Interviewer: How does a small helical binder cover a greasy surface fringed with lysines and arginines? That is the problem posed by non-ATPase subunit 9 from Prunus dulcis.

The target sequence: MSKKKVGLFCLLKWFLNTKVRILAPRKMEVRSLEWYEHNASCCEEKTSELRPIVEYNKRGKGIGQAHSEMQSYIGVLARSRVPLVDMKWSQIPKDIKEQIWEAVDMAFVVGQGGKNSVLASAAKKWKDFKSTLTRHYILPYTNDREKLSQPPETYKFIEKAQWDAFVASRLSKDFESVHSQHAQIRENELENEL

The starting minibinder: SEEEYRRLKKEAEELRVEFFIMLDNARRELGVKDGSPTGRFLDTQKSLFNQLVDNVGDPDKYARILERALREVDEFEEYAKAQ

Co-folded model of the target and the binder:
Amino acid sequence: MSKKKVGLFCLLKWFLNTKVRILAPRKMEVRSLEWYEHNASCCEEKTSELRPIVEYNKRGKGIGQAHSEMQSYIGVLARSRVPLVDMKWSQIPKDIKEQIWEAVDMAFVVGQGGKNSVLASAAKKWKDFKSTLTRHYILPYTNDREKLSQPPETYKFIEKAQWDAFVASRLSKDFESVHSQHAQIRENELENEL
Amino acid sequence: SEEEYRRLKKEAEELRVEFFIMLDNARRELGVKDGSPTGRFLDTQKSLFNQLVDNVGDPDKYARILERALREVDEFEEYAKAQ
Repeated sequence: MSKKKVGLFCLLKWFLNTKVRILAPRKMEVRSLEWYEHNASCCEEKTSELRPIVEYNKRGKGIGQAHSEMQSYIGVLARSRVPLVDMKWSQIPKDIKEQIWEAVDMAFVVGQGGKNSVLASAAKKWKDFKSTLTRHYILPYTNDREKLSQPPETYKFIEKAQWDAFVASRLSKDFESVHSQHAQIRENELENEL
Repeated sequence: SEEEYRRLKKEAEELRVEFFIMLDNARRELGVKDGSPTGRFLDTQKSLFNQLVDNVGDPDKYARILERALREVDEFEEYAKAQ
């Protein structure tokens, strides 16, 4: 049996017995741990051989199919694992950032740039996601309570509590920006009269 | 609870993305042809994972589907050794 097929079977059994079984913790069995300990070295090596290798140009930018697939996956992780909160990336818990890196590193041979590059991409995709929600799904519907009561159909995985808090925060910031602009205009008008 | 179910569903969907990437990588690296025994095995694993995601709220059904997925891996590994 080919070395690649051996690696596939190790990888599948490892993933199913660890990450997938953990979602049902009452069903986690001692066999899963013992299997992992027995096969961990083999599975980790074969996982590395099955991962797409990300290519880079001379300037260090990722190129090609594997790079595109990795960026798409980073986007999925950024939207689904990072809380939808009106905060800076630096305020996001380190554990969430580590989980994103580990997921990408398991799926791809990242190579040049490594962990820092992956996390920078996640941060940008998370910020872009929040901007998209704000510009296209929140601000146009400021006076439409029904529309704002639910996340967009495209992003219905967003928990309602997170959506409501994010909407409130973004509407509050928009109000403050408009208020500050009006105060500056009024101040300028007073100066002109004098 | 409904909040716990939504969290489990989101996590299961993320694992599906990882798993399908692993299977697509394997299909590419092994040069798997449509309709081949290996191709059908990989397609079966995808189908079982979709059932895992659909049943993440039912621990007993989830466990049965997971054990079936593991059994299919073992059975296909033995088939592949015999070739």

Designer: Mainly by laying its first and third helices against it. All structures and binding changes here are computed, not measured in a lab.

Interviewer: In the first round, does E14->M/L66->N on the binder help or hurt?

Designer: Neither, by prediction, so the start remains the incumbent. M14 still touches target S80 but gives up a hydrogen bond there and a salt bridge to target R81. N66 trades some packing for a hydrogen bond to the target's L16 backbone.

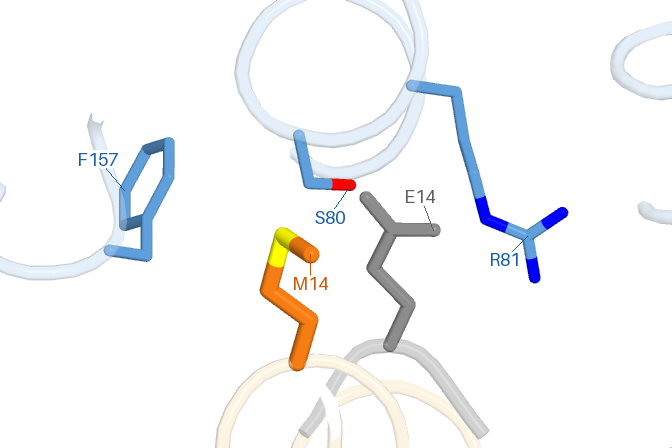
E14->M beside target S80, R81 and F157, with the old side chain gray, the new one orange and target residues blue. Dashes in these pictures mark polar contacts in a single prediction; the description keeps to bonds found in a majority of the models.

Interviewer: How does A12->L/F49->Y affect the favourability of binding?

Designer: It goes down in the model. L12 reaches target L23, but Y49, on the second helix, barely grazes the target patch of F15, L16 and V20 that phenylalanine covered. Either substitution could be responsible.

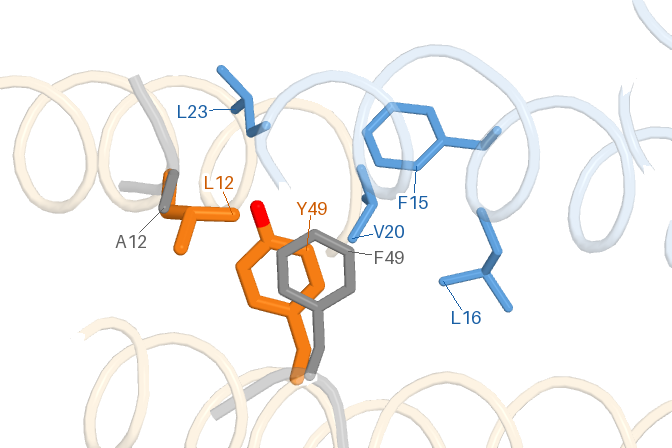
A12->L/F49->Y with target F15, L16, V20 and L23.

Interviewer: Is the E18->A/F49->A variant predicted to bind more strongly?

Designer: No, it appears comparable. A18 keeps its packing on target F15 and Y73 but loses the salt bridge to target K19, and A49 makes no lasting contact. Losing the ring is apparently tolerable, so lost packing there alone hardly explains the previous round.

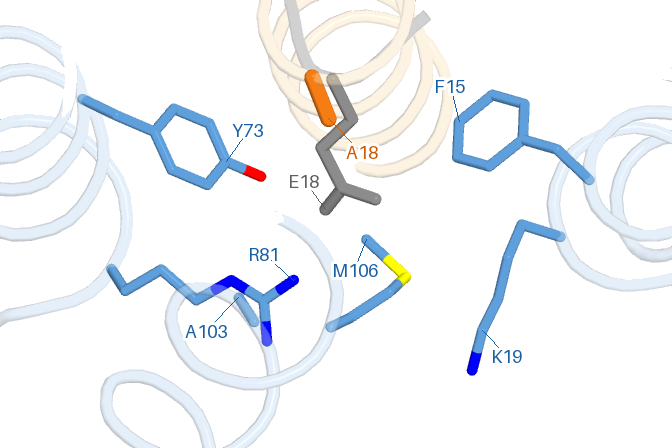
E18->A with target F15, K19 and Y73.

Interviewer: Would you expect K10->R/A80->E to destabilise the complex?

Designer: No, it is likely stabilised, and this becomes the incumbent. R10 keeps lysine's packing on target S80 and F157 and adds a hydrogen bond to that serine's backbone. On the third helix, E80 forms a salt bridge with target K5. Either polar link might contribute.

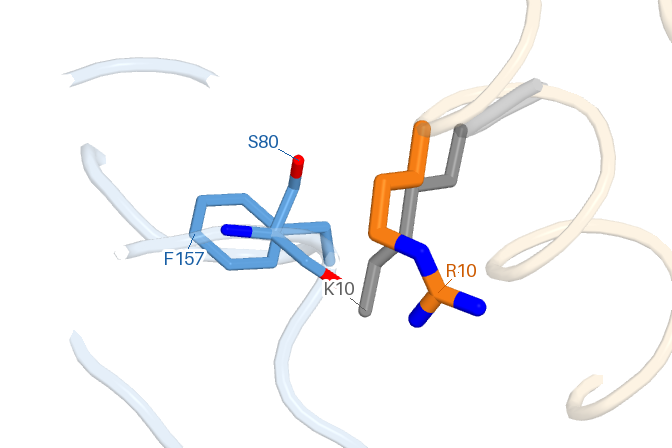
K10->R with target S80 and F157.

Interviewer: Should I expect L8->K/K9->L to boost binding?

Designer: Yes, a boost is predicted, and both carry forward. K8 loosens its hold on target L23, but position 9, previously without a steady partner, now packs on target K156 and F157. Leucine probably suits that loop's aromatic ring and lysine stem.

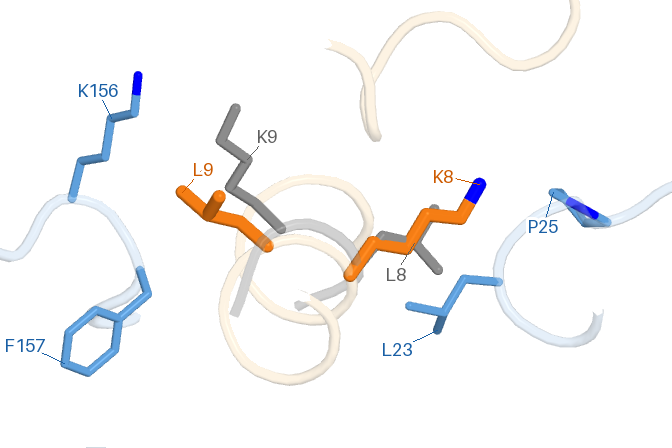
L8->K/K9->L with target L23, P25, K156 and F157.

Interviewer: Does E77->L/E80->V help or hurt?

Designer: It hurts, by prediction. Both positions still pack on target F9, but the salt bridges to target K13 and K5 disappear. Removing both acids beside this basic helix may cost more than the added grease returns.

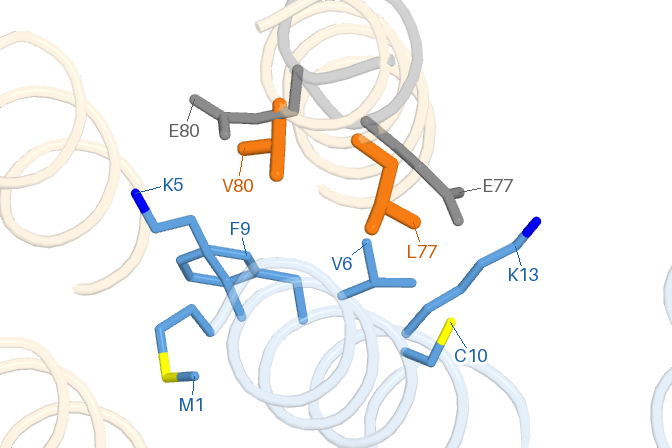
E77->L/E80->V with target K5, V6, F9 and K13.

Interviewer: What does F19->Y/E29->M/F49->M do to the favourability of binding?

Designer: It goes up in the model, giving a new incumbent. Y19 keeps the ring's contacts with target L12, F15 and L16, while M49 only brushes the target. M29 exchanges polar bonds to target K4 for packing on that lysine and target L50. Binder D74 also regains a salt bridge to target K13. The credit cannot be divided.

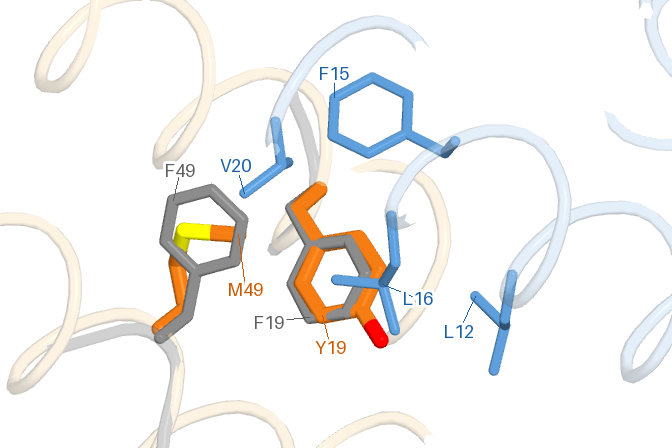
F19->Y/F49->M with target L12, F15, L16 and V20.

Interviewer: Is I21->M/L30->D predicted to bind more strongly?

Designer: No, it appears to bind far more weakly. M21 keeps target Y73 and F108 but trades target P52 for A107. D30 loses leucine's packing on target K5 and forms no salt bridge instead. A nearby lysine seems no guarantee that an acid will fit, though either substitution could be at fault.

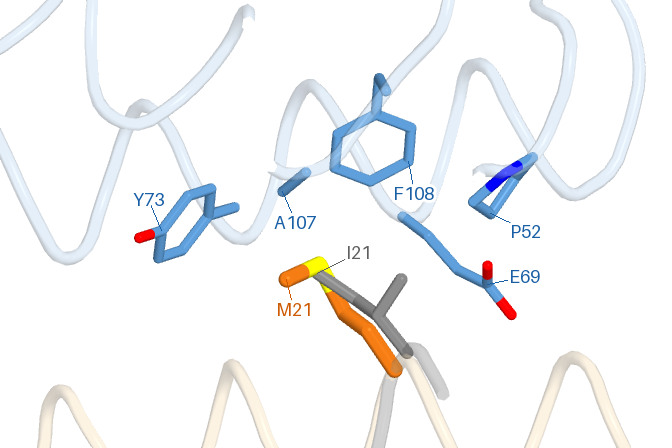
I21->M with target P52, Y73, A107 and F108.

Interviewer: Would L66->Q/V73->Q destabilise the complex?

Designer: No, stability likely stays the same. The glutamines hydrogen-bond to the target backbone at L16 and K13, while giving up packing on target L16 and F9. As with asparagine, position 66 seems to accept an amide.

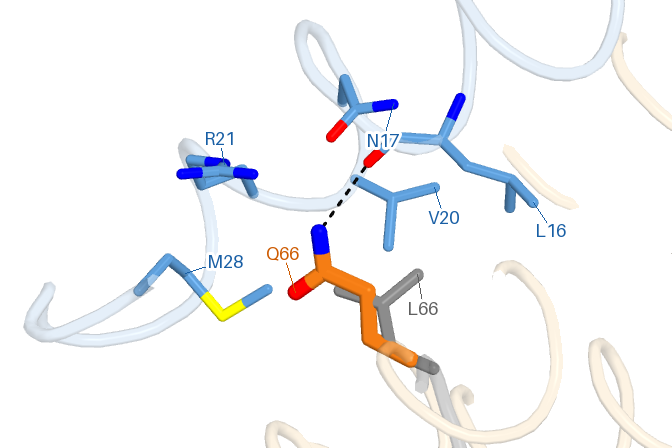
L66->Q with target L16, V20 and R21.

Interviewer: Should I expect a boost from R10->K/V17->I/M29->V?

Designer: No, expect a steep decline. In the incumbent, R10 bonds to the target's F157 backbone and pairs with target E159; lysine does neither, bonding to the target's S80 backbone instead. V29 loses target L50, while I17 keeps valine's partners. Shorter reach at 10 and 29 is a plausible cause.

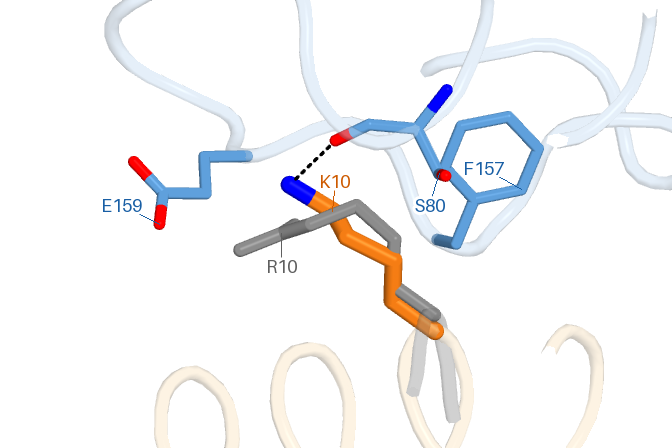
R10->K with target S80, F157 and E159.

Interviewer: Does E13->L/L15->M/E80->V help or hurt?

Designer: It is predicted to help, and all three are kept. L13 packs on target F157, which glutamate only skimmed. M15 trades target K19 for L23. V80 again forfeits the bridge to target K5, so that bridge looks dispensable, at least with binder E77 intact and these new contacts present.

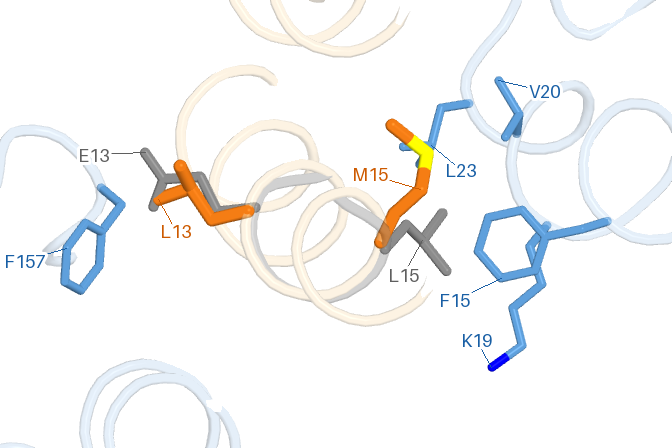
E13->L/L15->M with target F15, K19, V20, L23 and F157.

Interviewer: How is the favourability of binding affected by R6->Q/M49->I?

Designer: It is essentially unaffected in the model. Q6 keeps target F157 and a bond to the target's I158 backbone, but drops arginine's links to target Q150, P151 and K156. I49 stays marginal. Those extra links apparently add little.

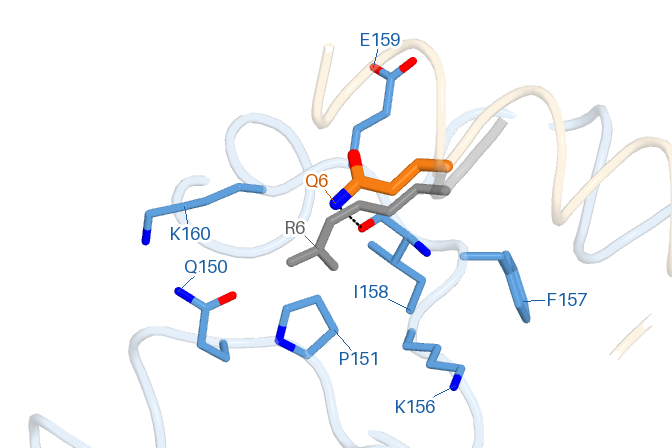
R6->Q with target Q150, P151, K156, F157 and I158.

Interviewer: Is the E3->A/F76->M variant predicted to bind more strongly?

Designer: No, it appears comparable. A3 removes a negative charge near target E159, and M76 packs on target F9 as phenylalanine did. The repulsion may be mild at this edge of the interface.

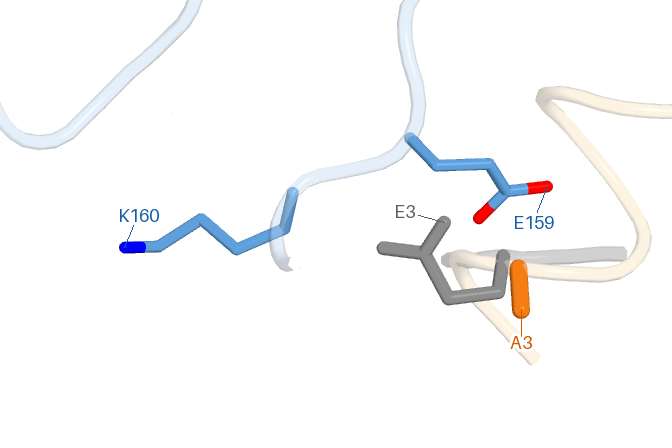
E3->A with target E159 and K160.

Interviewer: Would you expect E14->D/L70->Q/E77->F to destabilise the complex?

Designer: Yes, it is likely destabilised severely. D14 keeps the polar bonds to target S80 and R81 but loses glutamate's packing, including on target V76 and L77. Q70 replaces packing on target N17 with a hydrogen bond. F77 gains target M1 but loses the bridge to target K13. That bridge also vanished with leucine at 77, which is suggestive, though neither round isolates it.

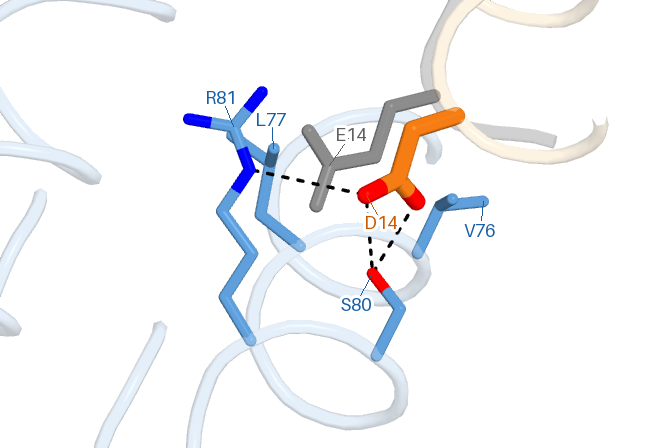
E14->D with target V76, L77, S80 and R81.

Interviewer: Should I expect E4->W/L70->H to boost binding?

Designer: No, expect a decline. Position 4 has no steady target contact before or after, and H70 touches target L16 and N17 just as leucine did. These contacts leave the drop unexplained, although both polar replacements at 70 occur in weaker designs.

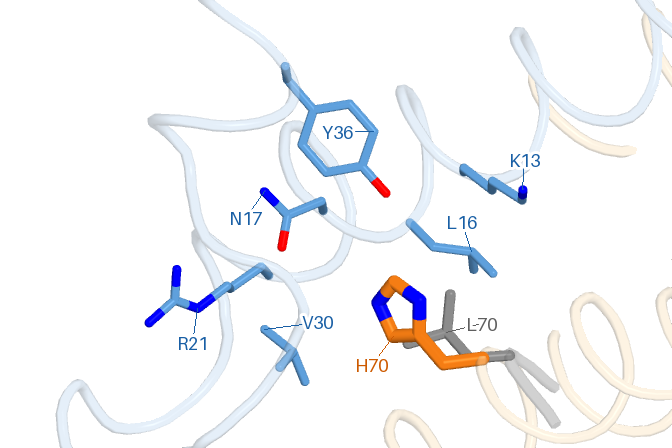
L70->H with target L16 and N17.

Interviewer: Which design comes out best overall?

Designer: The incumbent formed by E13->L/L15->M/E80->V. It is predicted to bind far better than the start, with a confidently modelled interface.

Its sequence: SEEEYRRKLREALEMRVEYFIMLDNARRMLGVKDGSPTGRFLDTQKSLMNQLVDNVGDPDKYARILERALREVDEFEEYVKAQ

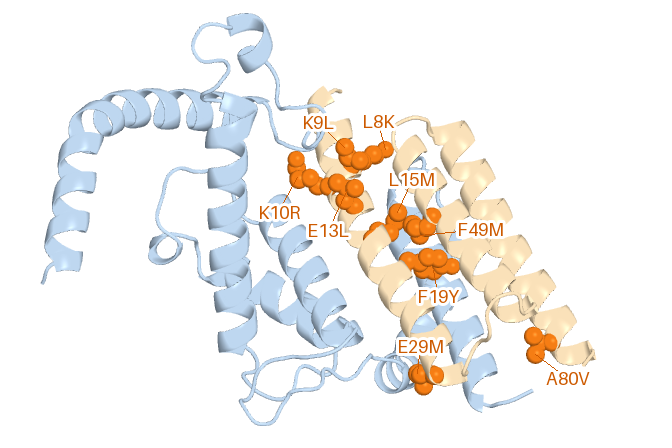
The final complex, with the target pale blue, the binder pale orange and side chains that differ from the start as orange spheres.

Interviewer: So what does this target want from a binder?

Designer: The predictions favour a broad hydrophobic face with polar anchors, though the substitutions all came in groups. On the binder's first helix, that means leucines at 9 and 13 against target F157, arginine at 10 reaching target E159, and glutamate at 14 by target S80 and R81. Binder M15, Y19 and M22 cover target F15, I21 sits on target Y73, and M29 and L30 meet the target's lysine stems. On the third helix, they favour leucine at 70 over target L16, and acids at 74 and 77 facing target K13.

Binder positions 3, 6, 18, 66, 73 and 76 look more forgiving, as does 49 for non-aromatic replacements. The changes to avoid are those seen in designs predicted to bind more weakly, especially shorter side chains at 10, 14 or 29, an acid at 30, a polar residue at 70 and a hydrophobic one at 77.